# Shaping a nanobody against a nucleotidyl transferase domain protein

How can a binder cover exposed hydrophobic side chains while accommodating the charged groups beside them? That is the problem posed by a patch of helix, strand and loop on a polymerase nucleotidyl transferase domain-containing protein from Candidatus Gottesmanbacteria. Every structure and binding effect described here is computed, not measured.

Target: MRDIQEEAKLLAAKIVNYCRPQKIILFGSVARNEKDNDSDIDFLIVKESEKKRPFRIKEVFEALRGVERNYPLDVIVYTPSELEKRLFLGDYFIKRILTEGKVIYGQE

Starting nanobody: DVQLVESGGGLVQPGGSLRLSCAASESSISTLILAWYRQGPGEQRELVAVINDEGETKYADSVKGRFTISRDNAKNMVYLLMSNLRPEDTAVYYCNRLYLGPWGQGTQVTVSS

Modelled complex:
């Protein structure tokens, strides 16, 4: 049974191949190496898109169709412009993701 | 991809002023949110000032009232006017998007007698 860190890397690779995002950031307890087996895999995906958010999330899960998952996955998808606007407005949650998260795909 | 190049740094006495420039190329800055960052010796890079695409600005507490960020979209330029400089403002200053792109070489500002 692969551990949660190995699963996060596998899922990110599948998402990259299908969706071609600019960046994937792993955040939350998994990013902090907190060994809590109740933890979800949390991704912030940065990708240019003209789709509304629910359809972006659907596209991510289409990338994972048929992939066995042992841990729950939560996904947030922002365009670069949306991310900048949230940061400008002082979104503390986004700031924490960017400061505490691990960039697992894309340029830091 | 926008390319950003910093300039205008130098040696200045305490209480002095400098204006830093950030020249953008390869694409327009008009829809971007731009920021100045700085990194002092042995310190982490910190956000100093930010300006959004509508011209609204925000500043770090340490520089508020002394520094002014501005933009000139027609010239594809961002500026940082630094006044009443203090030795603790000594740092390499960087211009970047608020959603971070690659870092440039920066421009050194040294505030010393």
């Amino acid at each position: 049974m692969r551990d949660i860190q190995e699963e996060a890397k596998l899922l990110a690779a599948k998402i990259v191949n299908y969706c071609r995002p600019q960046k994937i950031i792993l955040f939350g307890s998994v990013a902090r190496n907190e060994k809590d087996n109740d933890s979800d895999i949390d991704f912030l995906i940065v990708k240019e898109s003209e789709k509304k958010r629910p359809f972006r999330i659907k596209e991510v899960f289409e990338a994972l169709r048929g992939v066995e998952r042992n841990y729950p996955l939560d996904v947030i998808v922002y365009t670069p412009s949306e991310l900048e606007k949230r940061l400008f407005l002082g979104d503390y949650f986004i700031k924490r993701i960017l400061t505490e998260g691990k960039v697992i795909y894309g340029q830091e | 991809d926008v390319q950003l190049v910093e300039s205008g740094g130098g040696l200045v006495q305490p209480g002095g002023s400098l204006r830093l420039s950030c020249a953008a190329s390869e694409s327009s800055i008009s829809t971007l949110i731009l920021a100045w960052y700085r990194q002092g010796p042995g310190e982490q890079r910190e956000l100093v000032a930010v300006i959004n695409d509508e011209g609204e600005t925000k500043y770090a507490d340490s520089v508020k009232g002394r520094f002014t960020i501005s933009r000139d979209n027609a010239k594809n330029m961002v500026y940082l006017l630094m006044s009443n400089l203090r030795p603790e403002d000594t740092a390499v200053y960087y211009c970047n998007r608020l959603y971070l792109g690659p870092w440039g070489q920066g421009t050194q500002v040294t505030v010393s007698s």

Numbering is sequential along each chain, not by an antibody scheme. Replacements are always in the binder, and the residues they contact are the target's. Each mutant is built on and compared with the running best, initially the starting nanobody.

## CDR2 and CDR3 at the target helix

The first mutant combines T57M, K58M and Y99N. T57 grazes target F88, K58 lies against it and hydrogen-bonds to its backbone, and Y99 covers K23, V46, P80, L83 and E84. The set is predicted to diminish binding sharply, and no reliable complex emerges. Asparagine is probably too small for that patch, and methionine cannot make lysine's hydrogen bond.

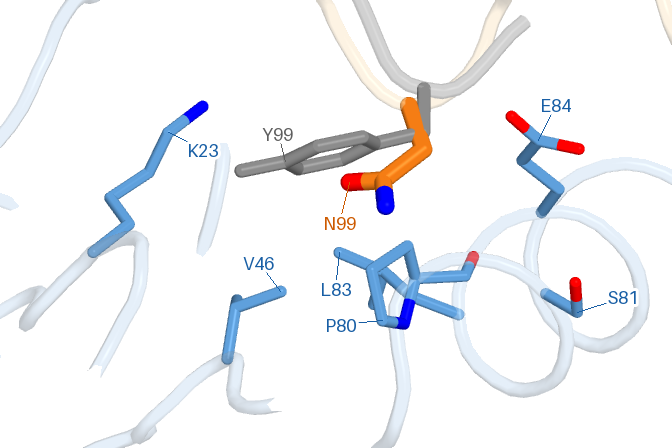
Y99N near target K23, V46, P80, L83 and E84, with the old side chain gray, the new orange and the target blue. Dashes in these pictures mark polar contacts in a single prediction; only those that persist from model to model count as bonds in the text.

Next come V50E, N52H and L98I. All three original residues contact target F88, and L98 also reaches E84 and L87. This mutant is computed to be highly unfavorable, with its placement uncertain. A carboxylate beside the phenyl ring is one plausible cause.

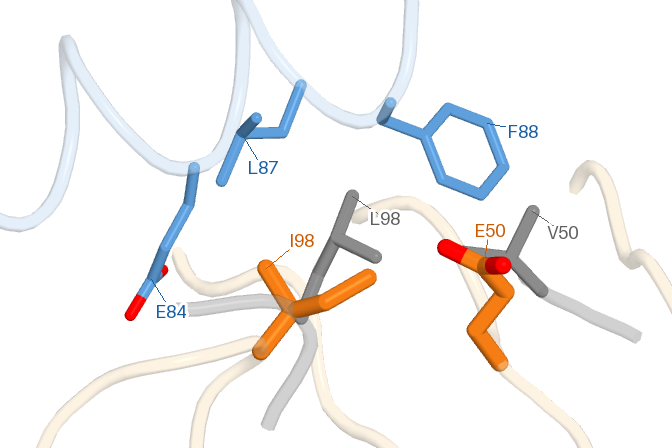
L98I and V50E with target E84, L87 and F88.

## The edges of CDR1 and CDR3

T31D and L100G alter residues with no stable target contact. Together they are predicted to boost binding, and the mutant becomes the running best. D31 remains unengaged, G100 brushes target K23, and Y99's backbone hydrogen bond moves from E84 to K23. Glycine may let CDR3 settle differently, though neither replacement is tested alone.

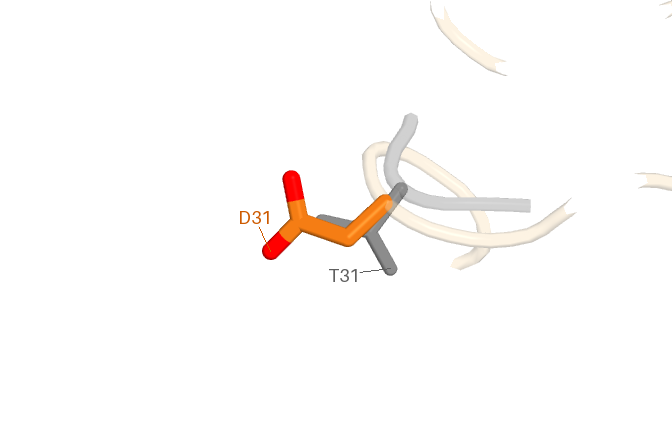
T31D, with no target residue near enough to draw.

## Side chains around target E84 and F88

N52I and Y99E replace a neighbor of target F88 and the ring covering V46, P80, L83 and E84. Predicted binding is greatly diminished, and the model finds no convincing arrangement. Glutamate would bring charge to a largely nonpolar patch, close to the like-charged E84.

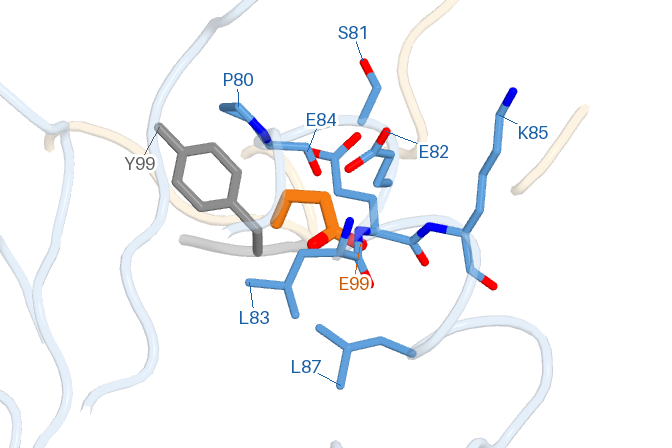
Y99E, overlaid on the earlier pose, with target P80, L83, E84 and L87.

Another mutant carries L32V, I33R and G101D. L32 skims target E84 and G101 skims K23 and Q107, while I33 rests on E84, K85 and F88 and bonds to E84 through its backbone. The computed effect is strongly unfavorable, leaving no dependable pose. Arginine may be too long for position 33, and could repel K85.

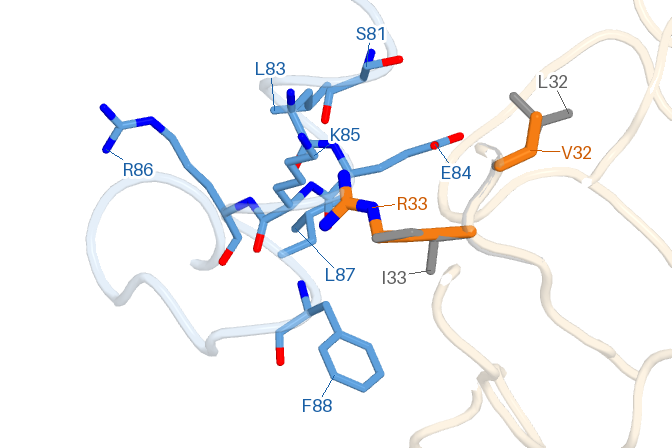
I33R and L32V, overlaid on the earlier pose, near target E84, K85 and F88.

R97H and L98P change the salt-bridge partner of target E84 and the leucine against E84, L87 and F88. They are predicted to diminish binding severely, and docking becomes uncertain. Histidine lacks arginine's reach and dependable charge, while proline may distort the loop.

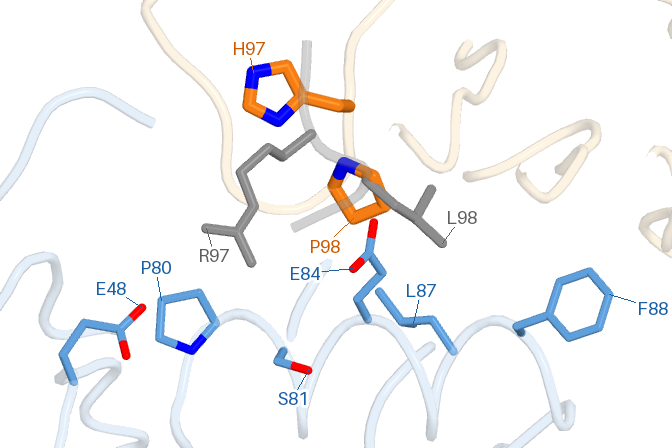
L98P and R97H with target E48, E84, L87 and F88.

I33F, E56R and G101L follow, replacing the isoleucine on target E84, K85 and F88, a glutamate against F88, and the glycine near K23 and Q107. The combination is computed to be unfavorable. F33 keeps its neighbors but loses the backbone bond to E84, R56 only grazes F88, and L101 brushes E108. Y99's bond to K23 also disappears, suggesting that added bulk displaces the loops.

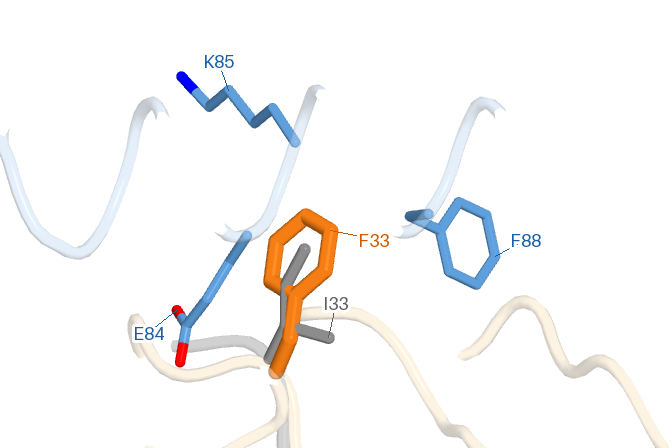
I33F beside target E84, K85 and F88.

K58R, R97Y and L98S alter the hydrogen bond to target F88, the salt bridge to E84 and the cover over L87 and F88. The prediction is for much diminished binding, without a credible complex. Tyrosine cannot form the salt bridge, and serine offers little nonpolar surface.

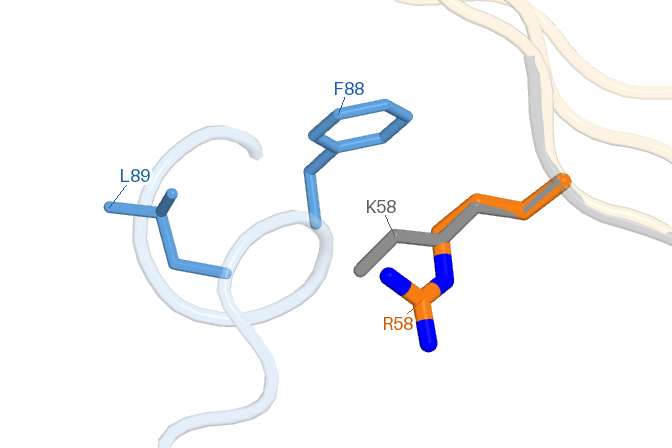
K58R, overlaid on the earlier pose, with target F88 and L89.

## CDR1 and CDR3 along the helix

In the mutant with I33V, E54D and L98Y, the outgoing I33 touches target E84, K85 and F88, L98 touches E84, L87 and F88, and E54 has no steady partner. The set is computed to be favorable and joins the running best.

V33 preserves isoleucine's contacts, Y98 lies on L87 and F88, and D54 stays free. Binder D53 gains a salt bridge to K85, and the backbones of G100 and W103 bond to K23 and Q107, respectively, although R97 stops packing against E84. A smaller side chain at 33 and a ring at 98 may together seat the binder more snugly.

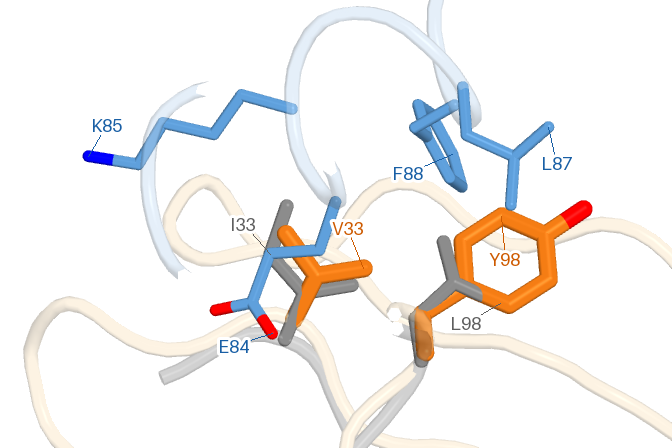
I33V and L98Y with target E84, K85, L87 and F88.

S30R, L32M and P102I involve peripheral residues: S30 has no lasting contact, L32 grazes target E84, and P102 grazes Q107. Binding is predicted to get a boost, so all three are carried forward. The new side chains engage no more than the old, but binder D31's backbone and R97 now hydrogen-bond to S81, and R97 rests against E84 again. The benefit seems indirect, perhaps from adjusted loop shapes.

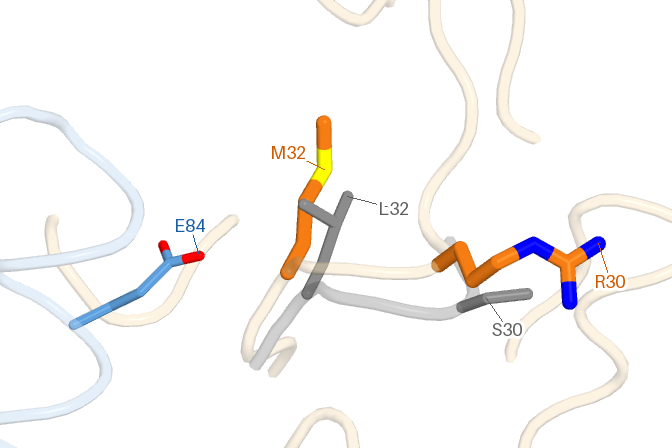
L32M and S30R with target E84.

## Polar contacts and their neighbors

V50L, D53E and G100E change a contact with target F88, the salt bridge to K85 and the backbone bond to K23. This mutant is computed to be very unfavorable and cannot be placed with confidence. Each replacement adds bulk, which may upset the spacing even where charge is conserved.

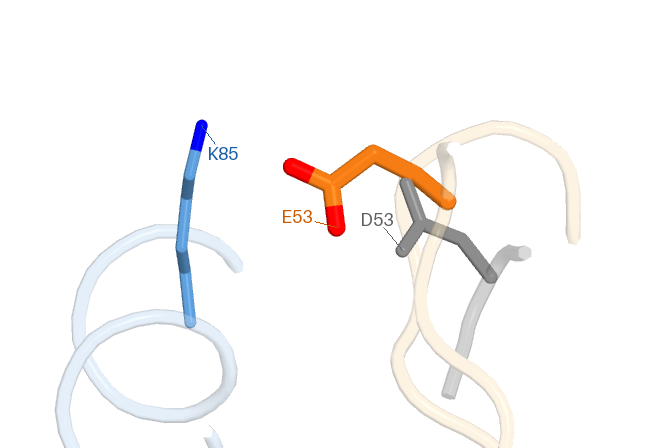
D53E beside target K85.

N52K and Y99H again replace the neighbor of target F88 and the ring over V46, P80, L83 and E84. A steep fall in binding is predicted, with no trustworthy pose. Histidine's smaller, more polar ring probably covers the patch poorly, though the lysine may share the blame.

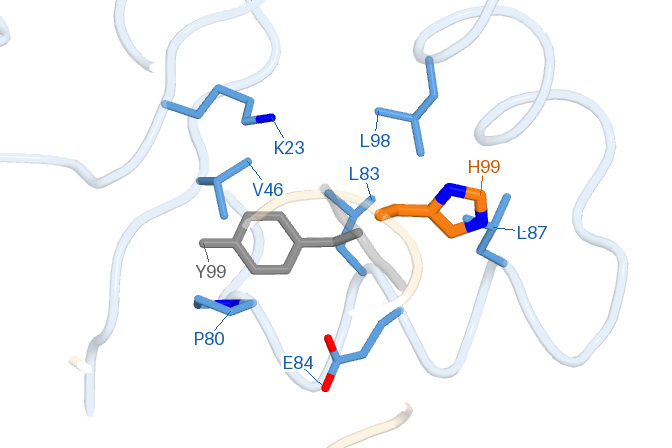
Y99H, overlaid on the earlier pose, with target V46, P80, L83 and E84.

N52L, K58L and R97N remove two polar residues beside target F88 and the arginine that now pairs with E48 and E84 and bonds to S81. The computed result is heavily unfavorable, and the binding geometry is unresolved. Short, neutral asparagine is unlikely to sustain that network, and leucine cannot reproduce K58's hydrogen bond.

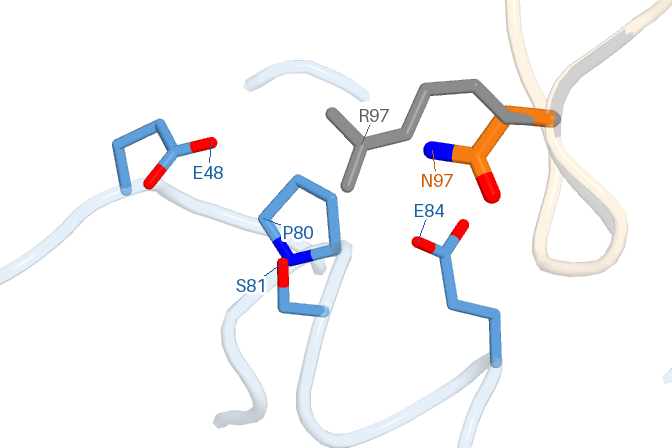
R97N, overlaid on the earlier pose, with target E48, S81 and E84.

## Ring positions and the CDR3 flank

V33W and I102L replace the valine against target E84, K85 and F88 and a light contact with Q107. The pair is predicted to diminish binding drastically, and no clear pose results. Crowding by tryptophan is the likelier cause, consistent with the phenylalanine and arginine mutants at 33.

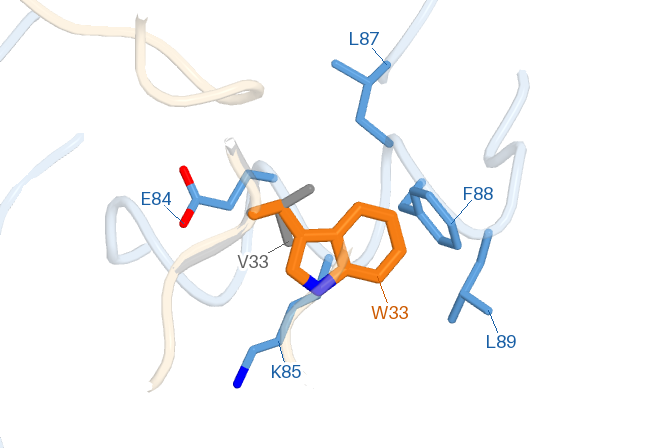
V33W, overlaid on the earlier pose, near target E84, K85 and F88.

D31T, Y98Q and G100Y affect the backbone bonds to target S81 and K23 and the ring on L87 and F88. They are computed to be deeply unfavorable, with no well-defined complex. Glutamine gives up aromatic packing, and position 100 may lack room for tyrosine.

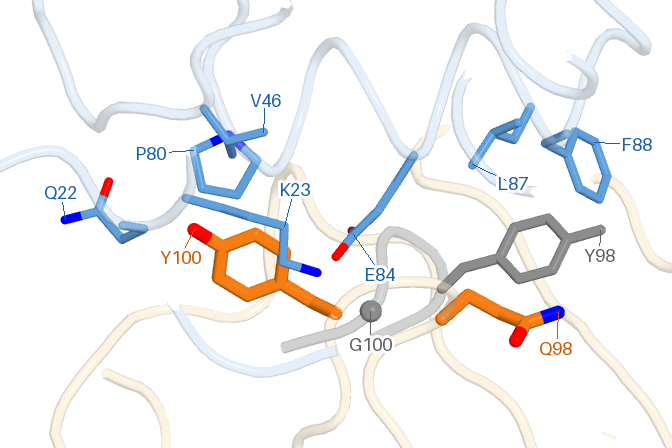
G100Y and Y98Q with target K23, L87 and F88.

D53A, Y99F and I102T change the salt bridge to target K85, the ring over V46, P80, L83 and E84, and the glancing contact with Q107. Predicted binding diminishes greatly, and the pose shifts. F99 keeps its patch and adds target L87 and L98, but A53 merely brushes F88 and T102 disengages.

Despite new contacts from binder M32, E56 and Y98, D31 loses S81, and V33 loses K85 and F88. The missing salt bridge may let the binder slide, though the missing tyrosine hydroxyl could also matter.

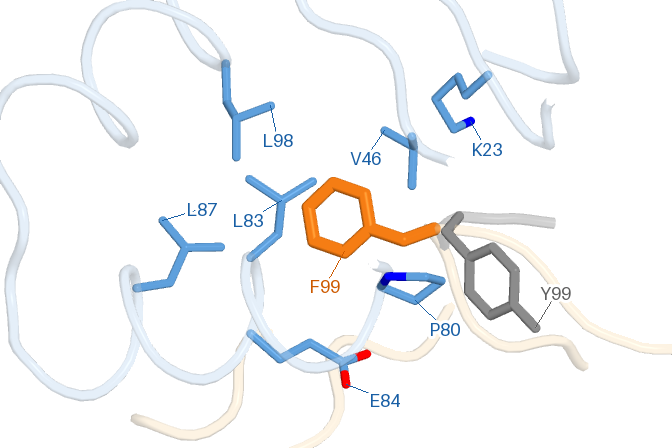
Y99F, with the old binder overlaid on the new pose, among target V46, P80, L83, L87 and L98.

## What the target asks of a binder

The best design overall carries S30R, T31D, L32M, I33V, E54D, L98Y, L100G and P102I. It is computed to be far more favorable than the start, with a confidently modelled interface.

Final nanobody: DVQLVESGGGLVQPGGSLRLSCAASESSIRDMVLAWYRQGPGEQRELVAVINDDGETKYADSVKGRFTISRDNAKNMVYLLMSNLRPEDTAVYYCNRYYGGIWGQGTQVTVSS

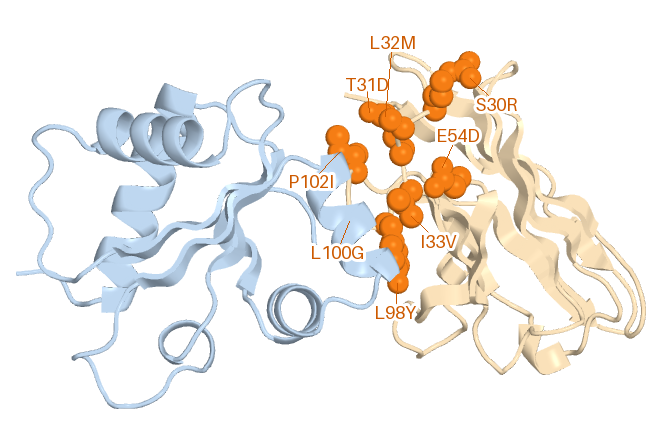
The final complex, with the target pale blue, the binder pale orange and side chains that differ from the start as orange spheres.

The predictions favor enclosing target F88 with binder V33, V50, N52, E56, K58 and Y98, and covering target V46, P80 and L83 with a tyrosine at 99. Position 33 suits a small branched side chain, and position 98 a broad ring. Around this core they favor a long cation at 97 for target E48 and E84, aspartate at 53 for K85, and glycine at 100 beside K23. Backbone hydrogen bonds from binder positions 31, 33, 100 and 103 complete the fit.

They disfavor bulk at 33 or 100, small polar or charged residues at 98 and 99, and loss of the salt bridges or K58's hydrogen bond. Because every mutant combines replacements, these position-by-position preferences remain inferences.